The target is a carboxymuconolactone decarboxylase-like domain-containing protein from Pseudomonadota.

Target sequence: MSIDDQKAGEVIRREVMGTAHVDASLGNASDFDMPLQEAAMEHAWGGVWTRDGLERKTRSIVTVSMLIALQAHGELKGHVRGALNNGVSPEEIREIVMHAAAYCGYPAALSAMRVVREVVDTYAD

Starting minibinder sequence: SERRRRLLSRLIDLEQFYRRRFKRAGRDYIDSGGTDEEALARFRYYYRRYRRASRLIRALRAA

Every structure and binding verdict here is a prediction from computer modeling, and none is a measurement.

## Design 1

The binder takes four mutations: arginine 19 to glutamine, phenylalanine 22 to methionine, arginine 27 to tyrosine and phenylalanine 43 to leucine. Predicted binding is sharply reduced, so the starting design stays as the template, the sequence on which new mutations are made.

In the template's first helix, Arg19 and Arg27 form salt bridges with the target's Asp5 and Asp4, and Phe22 rests on its Ala8 and Thr50. Phe43, in the second helix, covers the target's Ala8, Val11 and Ile12. The variant has no reliable placement, and lost charge or lost aromatic surface could each be responsible.

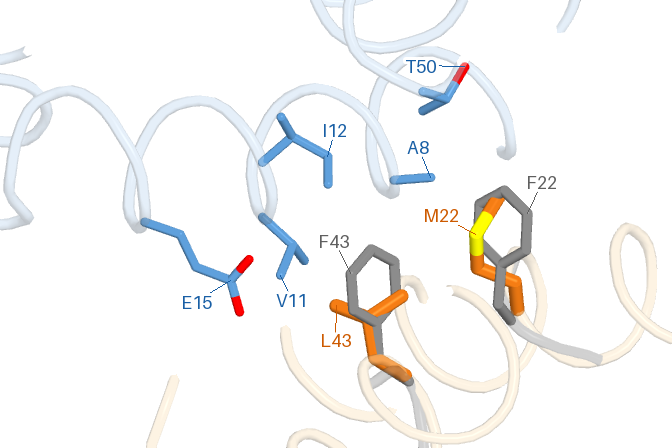
Phenylalanine 43 to leucine and phenylalanine 22 to methionine are overlaid on the template's pose near target Ala8, Val11, Ile12 and Thr50, with old side chains gray, new ones orange and target residues blue. In every panel, a dashed line is a polar contact in that particular model; the discussion ignores those that don't recur across predictions.

## Design 2

The verdict on arginine 19 to alanine, phenylalanine 22 to asparagine and arginine 51 to asparagine is much weaker predicted binding.

The binder's Arg51, in the second helix, normally pairs with the target's Asp52 and Glu55 and hydrogen-bonds to the backbone of that acidic loop. Asparagine is shorter and neutral. The Asp5 salt bridge and the ring at binder position 22 also go, and no dependable pose emerges.

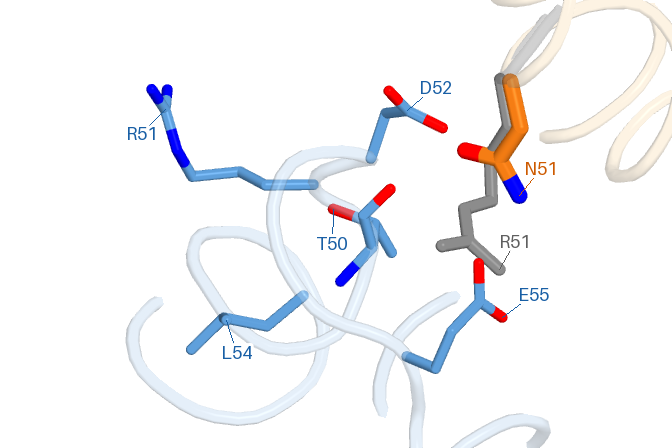
Arginine 51 to asparagine is overlaid on the template's pose beside target Asp52, Leu54 and Glu55.

## Design 3

Changing arginine 27 to tyrosine, isoleucine 30 to valine, tyrosine 47 to phenylalanine and alanine 63 to glutamine seems to hurt predicted binding.

The template's Ile30 lies against the target's Lys7, Glu10 and Val11, while Tyr47 touches target Ile12 and Thr50 and hydrogen-bonds to the Trp49 backbone. Phenylalanine cannot make that bond, and Tyr27 cannot keep the Asp4 salt bridge. The binder's terminal Ala63 has no regular contact. The variant's placement is uncertain, leaving the cause open.

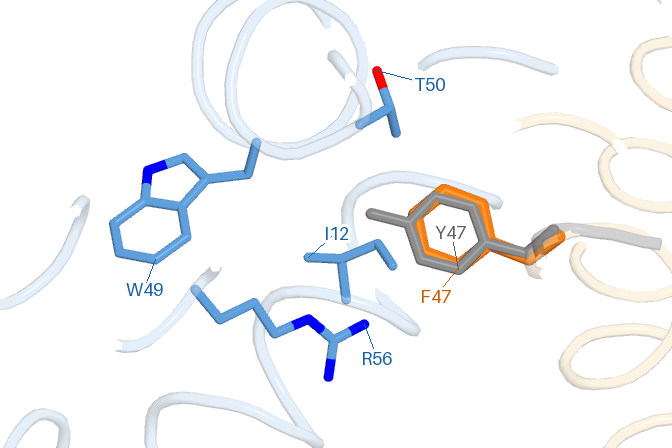
Tyrosine 47 to phenylalanine is shown with target Ile12, Trp49 and Thr50.

## Design 4

With phenylalanine 22 changed to tyrosine, the binder is predicted to outbind the template, and this design becomes the new template.

The ring stays against the target's Ala8 but leaves Thr50, and the binder's Arg51 shifts a backbone hydrogen bond from target Asp52 to target Arg51. The added hydroxyl has no evident partner, so the contacts do not explain the gain.

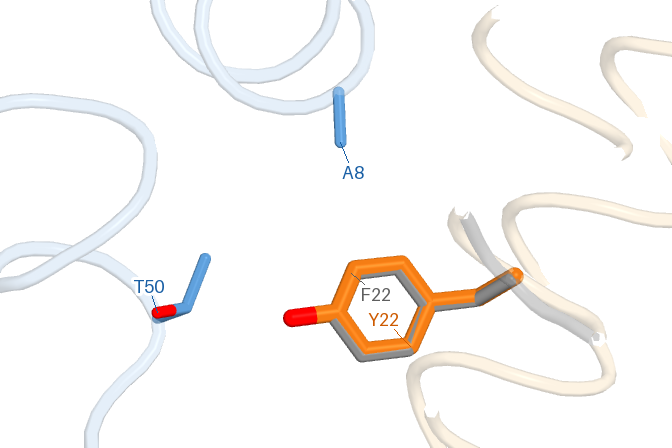
Phenylalanine 22 to tyrosine is shown with target Ala8 and Thr50.

## Design 5

After tyrosine 22 to phenylalanine, lysine 23 to tyrosine, arginine 27 to glycine and isoleucine 30 to valine, predicted binding is greatly reduced.

Tyr23, in the first helix, spreads over the target's Asp4, Asp5 and Ala8 and hydrogen-bonds to the Gly46 backbone, but gives up the lysine's salt bridge to Asp5. Gly27 loses the bridge to target Asp4, Val30 no longer reaches target Val11, and Phe22 undoes the previous gain. The new contacts apparently cannot offset these losses.

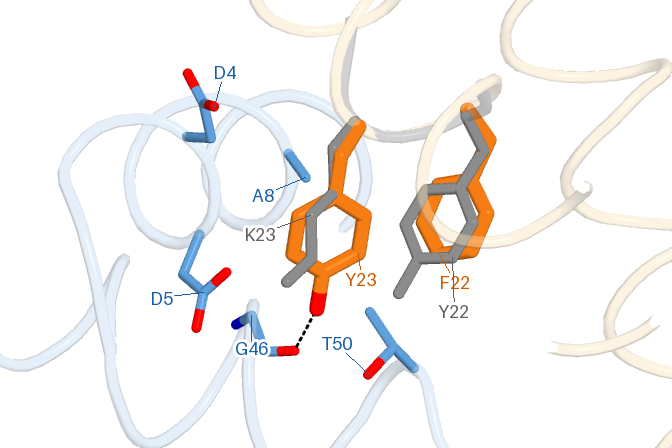
Lysine 23 to tyrosine and tyrosine 22 to phenylalanine are shown with target Asp4, Asp5, Ala8, Gly46 and Thr50.

## Design 6

The verdict on lysine 23 to tyrosine alone is far weaker predicted binding.

The binder no longer settles into a reliable pose, and this mutation may therefore account for much of design 5's loss. A bulky neutral ring probably suits the target's Asp4 and Asp5 less well than a flexible, positive lysine does.

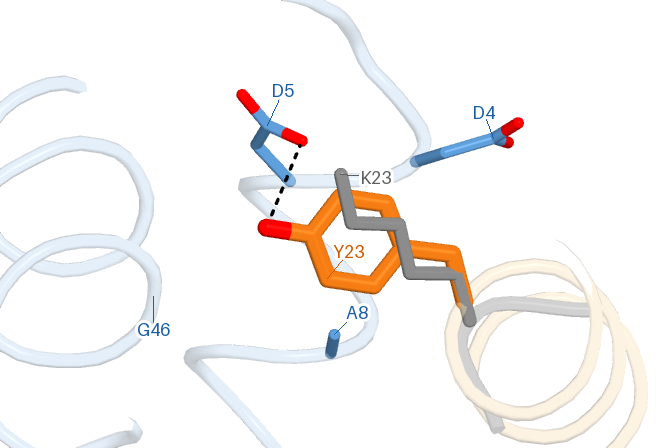
Lysine 23 to tyrosine is shown with target Asp4, Asp5, Ala8 and Gly46.

## Design 7

Changing arginine 27 to threonine, isoleucine 30 to valine and tyrosine 47 to phenylalanine seems to help predicted binding, and all three enter the template.

Thr27 replaces the salt bridge to the target's Asp4 with a hydrogen bond and still touches its Lys7. Val30 keeps target Lys7 and Glu10, while Phe47 keeps target Ile12 and Thr50 without the bond to Trp49. Design 3 shares the last two mutations, which hints that threonine suits position 27 better than tyrosine, although the designs also differ at positions 22 and 63.

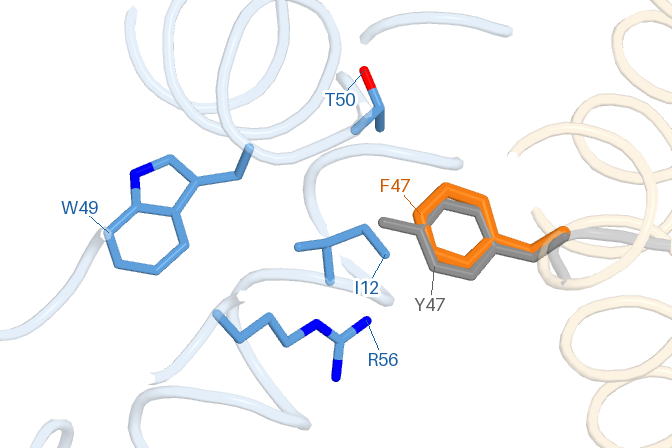
Tyrosine 47 to phenylalanine is shown with target Ile12, Trp49 and Thr50.

## Design 8

With aspartate 31 to glutamate, phenylalanine 43 to methionine and arginine 58 to lysine, the binder is predicted to fall far behind the template.

Asp31, in the first helix, pairs with the target's Lys7, and Arg58, in the second, with its Asp52. Both charges survive, yet no trustworthy pose results. Salt-bridge geometry may matter, or flexible methionine may cover the target's hydrophobic patch less well than a flat ring.

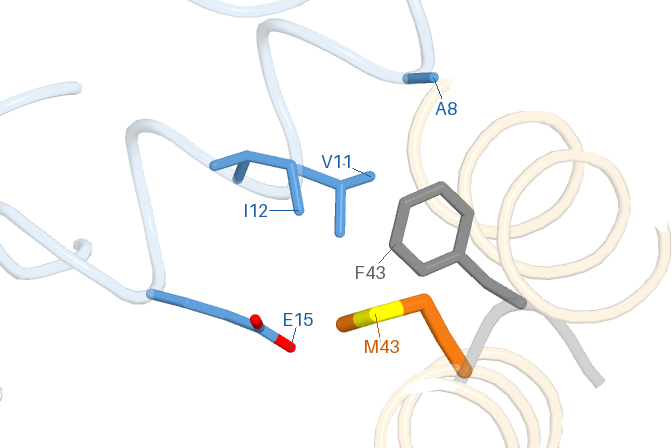
Phenylalanine 43 to methionine is shown with target Ala8, Val11 and Ile12.

## Design 9

After tyrosine 50 to histidine, predicted binding is reduced.

Either side chain, on the second helix, only grazes the target's Thr50. Elsewhere, the binder's Arg19 loses its salt bridge to target Asp5, and its Arg51 trades packing against target Arg51 for a backbone hydrogen bond. The effect may be indirect, with the larger ring helping to seat the binder.

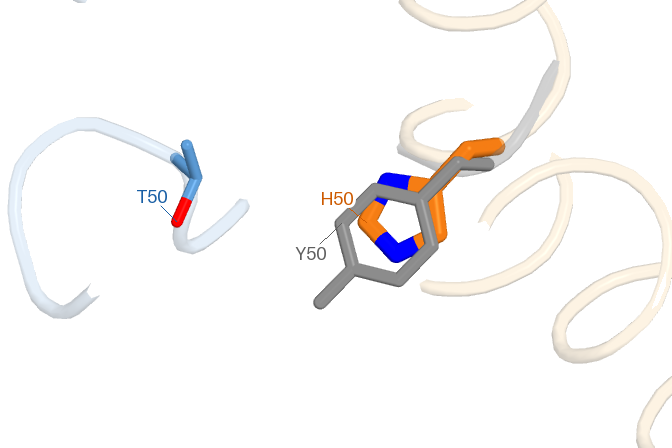
Tyrosine 50 to histidine is shown with target Thr50.

## Design 10

The verdict on phenylalanine 43 to isoleucine, arginine 51 to isoleucine and arginine 55 to glycine is a steep drop in predicted binding.

Isoleucine cannot reproduce the salt bridge from the binder's Arg51 to target Glu55, and it offers the hydrophobic patch less surface than Phe43. Arg55 only brushes target Asp52, but glycine could loosen the second helix. The model finds no convincing placement.

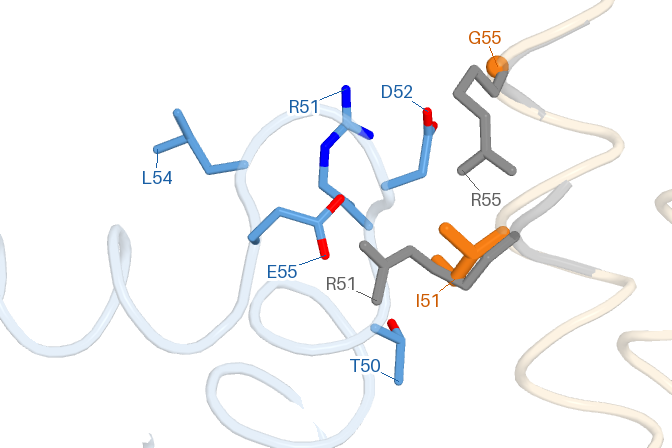
Arginine 51 to isoleucine and arginine 55 to glycine are overlaid on the template's pose near target Asp52 and Glu55.

## Design 11

Changing valine 30 to methionine, aspartate 31 to serine, phenylalanine 47 to leucine and arginine 51 to methionine seems to hurt predicted binding badly.

The binder moves to a different pose. Leu47 and Met51 now lie against the target's Leu84, Pro90 and Tyr123, Met30 meets its Lys57, and Ser31 has no lasting partner. Removing the salt bridges to target Lys7 and Glu55 may erase features that specify the original site.

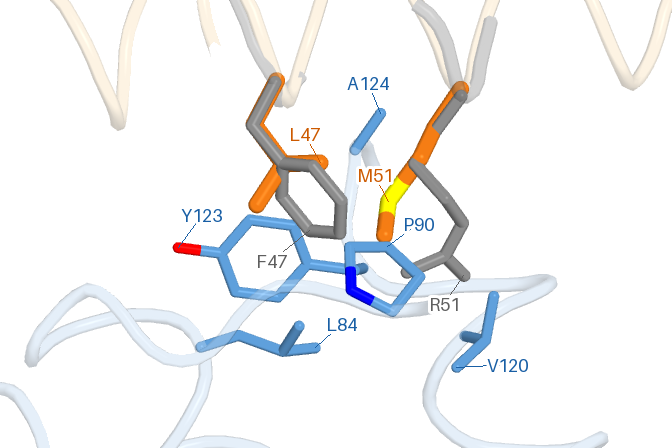
Arginine 51 to methionine and phenylalanine 47 to leucine are shown near target Leu84, Pro90, Val120 and Tyr123, with the old binder overlaid on the new pose.

## Design 12

With arginine 19 to phenylalanine, phenylalanine 43 to methionine and arginine 51 to methionine, the binder is expected to bind much less well than the template.

Hydrophobic side chains replace the partners of the target's Asp5 and Glu55, and its Ala8, Val11 and Ile12 lose their aromatic cover. No pose is well supported, plausibly in part because the acids are left without countercharges.

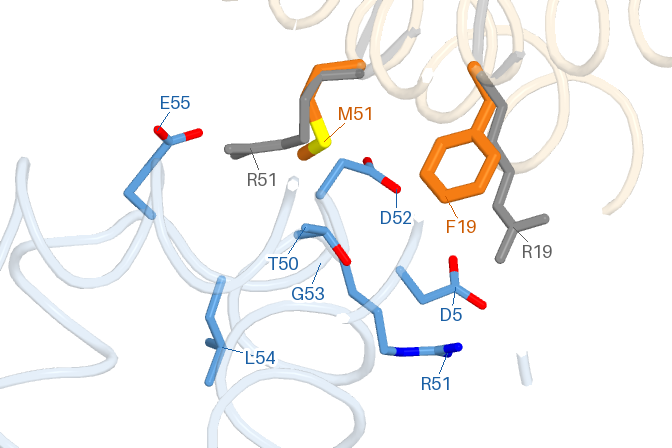
Arginine 51 to methionine and arginine 19 to phenylalanine are overlaid on the template's pose near target Asp5, Asp52 and Glu55.

## Design 13

After arginine 55 to valine, predicted binding is sharply reduced.

Valine makes closer contact with the target's Asp52 than the arginine does, while the distant bridge from binder Arg19 to target Asp5 disappears. These contacts do not readily explain so large a loss. Arginine may contribute longer-range attraction to the acidic loop, and valine is also a poorer helix former.

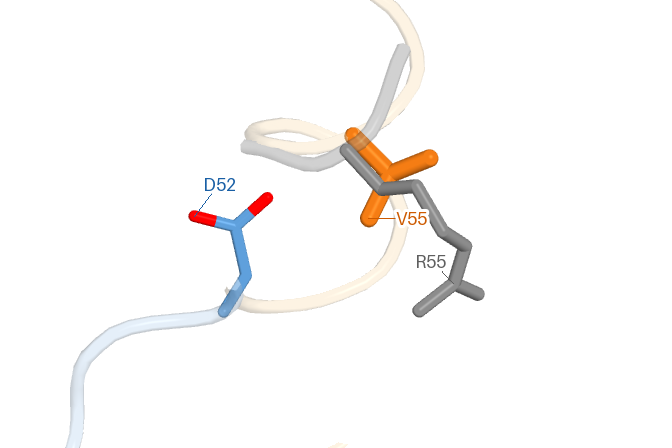
Arginine 55 to valine is shown with target Asp52.

## Design 14

The verdict on glycine 26 to glutamine, aspartate 31 to tryptophan, arginine 44 to histidine and arginine 58 to lysine is much weaker predicted binding.

Gly26, in the first helix, sits just within reach of the target's Lys7 and Val11, where glutamine may be crowded. Trp31 cannot form the salt bridge to target Lys7, and His44 is a poor substitute for the second-helix arginine that pairs with target Glu15. With no reliable pose, these effects cannot be separated.

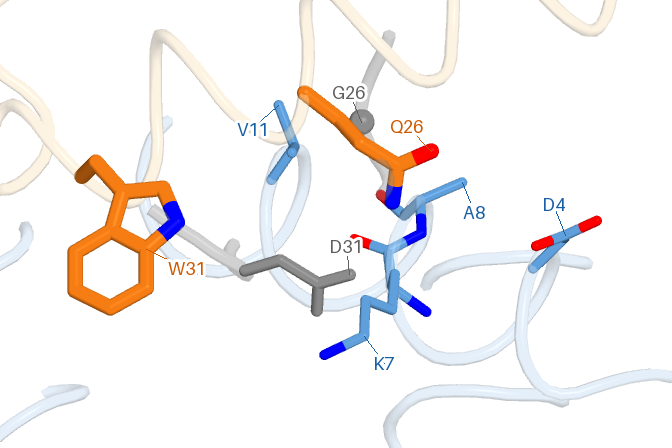
Glycine 26 to glutamine and aspartate 31 to tryptophan are shown with target Asp4, Lys7, Ala8 and Val11.

## Design 15

Changing glycine 34 to isoleucine seems to help predicted binding, and the template takes on this mutation.

The glycine, in the loop between the binder's helices, has no regular target contact. Isoleucine reaches the target's Arg14, whose long side chain offers nonpolar surface, and the binder's Tyr29 now meets target Val11. The gain probably comes from extending the interface while keeping its existing contacts.

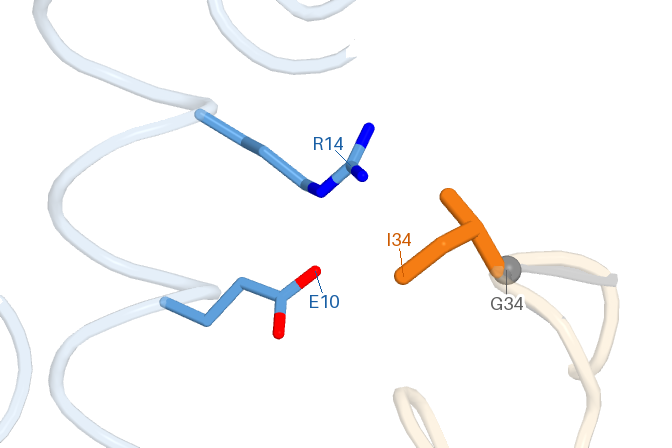
Glycine 34 to isoleucine is shown with target Glu10 and Arg14.

## Design 16

With glutamate 2 to arginine, tyrosine 22 to valine, aspartate 28 to arginine and glutamate 37 to glutamine, the binder is predicted to outbind the template. All four carry forward.

Of the four positions, only 22 touches the target, trading Ala8 and Thr50 for Ile3. The target's N-terminal residues now engage: binder Glu15 hydrogen-bonds to the Met1 backbone, and Arg19 rests on Met1 and bonds to the Ser2 backbone. Binder Lys23 loses its salt bridge to Asp5, and Thr27 its bond to Asp4.

The smaller valine may make room for this segment. The other mutations make the binder more positive, which could also help at an acidic site, so none earns sole credit.

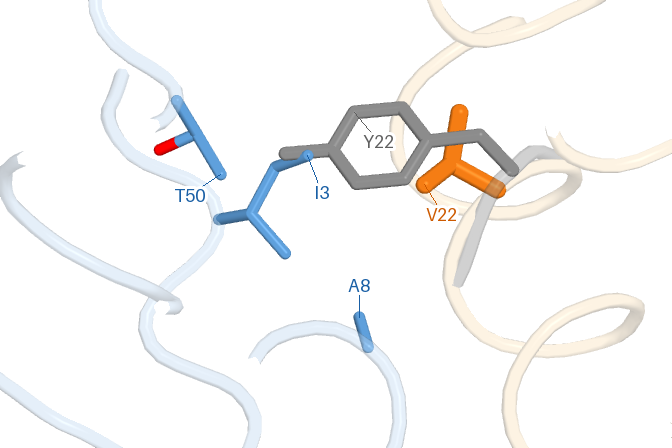
Tyrosine 22 to valine is shown with target Ile3, Ala8 and Thr50.

## Design 17

After valine 22 to isoleucine, lysine 23 to arginine and phenylalanine 43 to leucine, predicted binding is greatly reduced.

The template's Val22 and Lys23 both touch the target's Ile3, which larger side chains might crowd. Leu43 again removes the ring over target Ala8, Val11 and Ile12. Each mutation looks conservative, but together they leave no dependable pose.

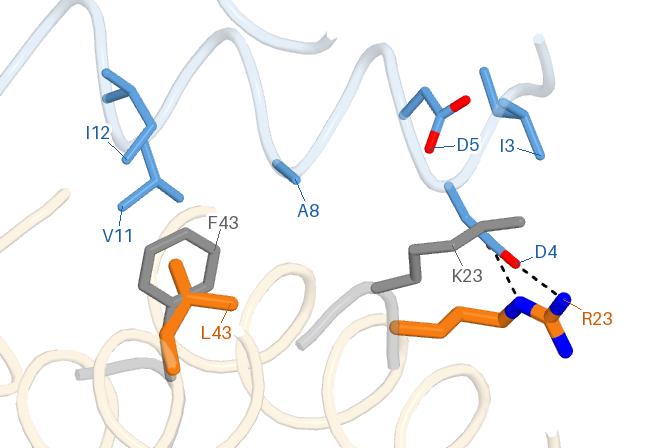
Phenylalanine 43 to leucine and lysine 23 to arginine are shown with target Ile3, Asp5, Ala8, Val11 and Ile12.

## Design 18

The verdict on arginine 19 to tyrosine, tyrosine 50 to leucine, arginine 55 to serine and arginine 58 to phenylalanine is far weaker predicted binding.

In the template, Arg19 and Tyr50 hold the target's Met1 to Ile3 through packing and backbone hydrogen bonds. Tyr19 bonds to target Asp5 instead, and Leu50 makes no consistent contact. Ser55 and Phe58 give up salt bridges to target Asp52. Both ends of the site lose support, which probably explains the drop.

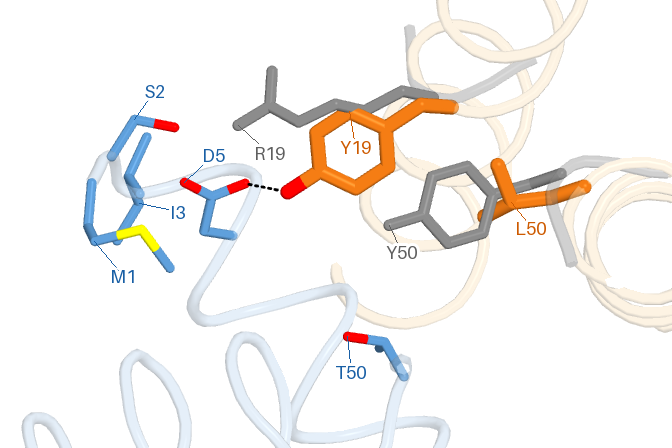
Arginine 19 to tyrosine and tyrosine 50 to leucine are shown with target Met1, Ser2, Ile3 and Asp5.

## Design 19

Changing glutamate 15 to isoleucine, threonine 27 to tryptophan and aspartate 31 to glutamine seems to hurt predicted binding severely.

Ile15, in the first helix, touches the target's Met1 but cannot hydrogen-bond to its backbone. Trp27 meets target Lys7 as threonine does, while Gln31 loses the salt bridge to it. New bonds from binder Tyr50 to target Ser2 and from binder Ser54 to target Asp52 apparently do not compensate.

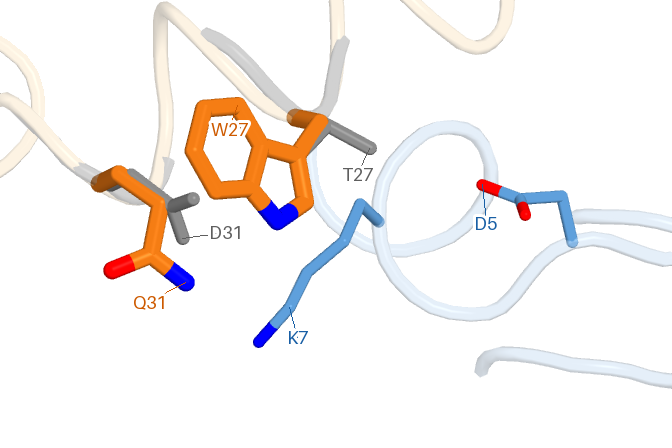
Threonine 27 to tryptophan and aspartate 31 to glutamine are shown with target Asp5 and Lys7.

## What the predictions favor

Design 16 is the best overall, with a confidently modeled interface and far better predicted binding than the start.

Its sequence: SRRRRRLLSRLIDLEQFYRRRVKRAGTRYVDSGITDQEALARFRYYFRRYRRASRLIRALRAA

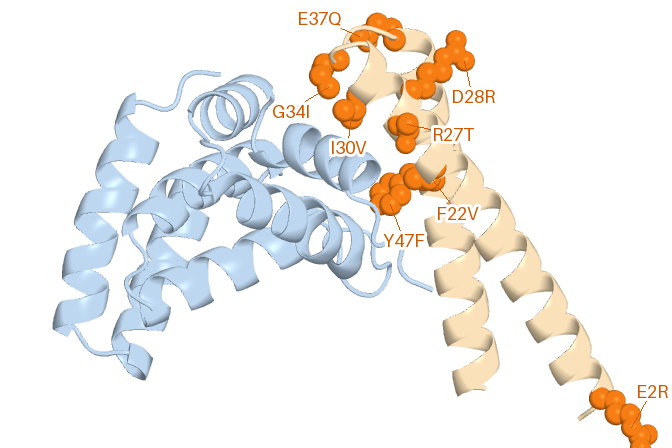
The final complex is shown with the target pale blue, the binder pale orange and side chains that differ from the start as orange spheres.

The predictions favor a hydrophobic center, with binder Phe43 and Phe47 covering the target's Ala8, Val11, Ile12 and Thr50. Tyr29 and Val30 line the same target helix, and Ile34 extends the contact to its Arg14. Every design replacing Phe43 fares much worse, though always alongside other mutations.

Around that center, they favor matched charges: binder Arg51, Arg55 and Arg58 at the loop bearing target Asp52 and Glu55, Arg44 opposite target Glu15, and Asp31 opposite target Lys7. At the target's N-terminus, the best model uses hydrogen bonds from binder Glu15, Arg19 and Tyr50, with compact Val22 and flexible Lys23 against target Ile3.

The clearest mutations to avoid, each tested alone, are tyrosine at binder position 23, histidine at 50 and valine at 55. The combined mutations also argue against bulky aromatics at 27 and against trading the charged rim for neutral or hydrophobic side chains.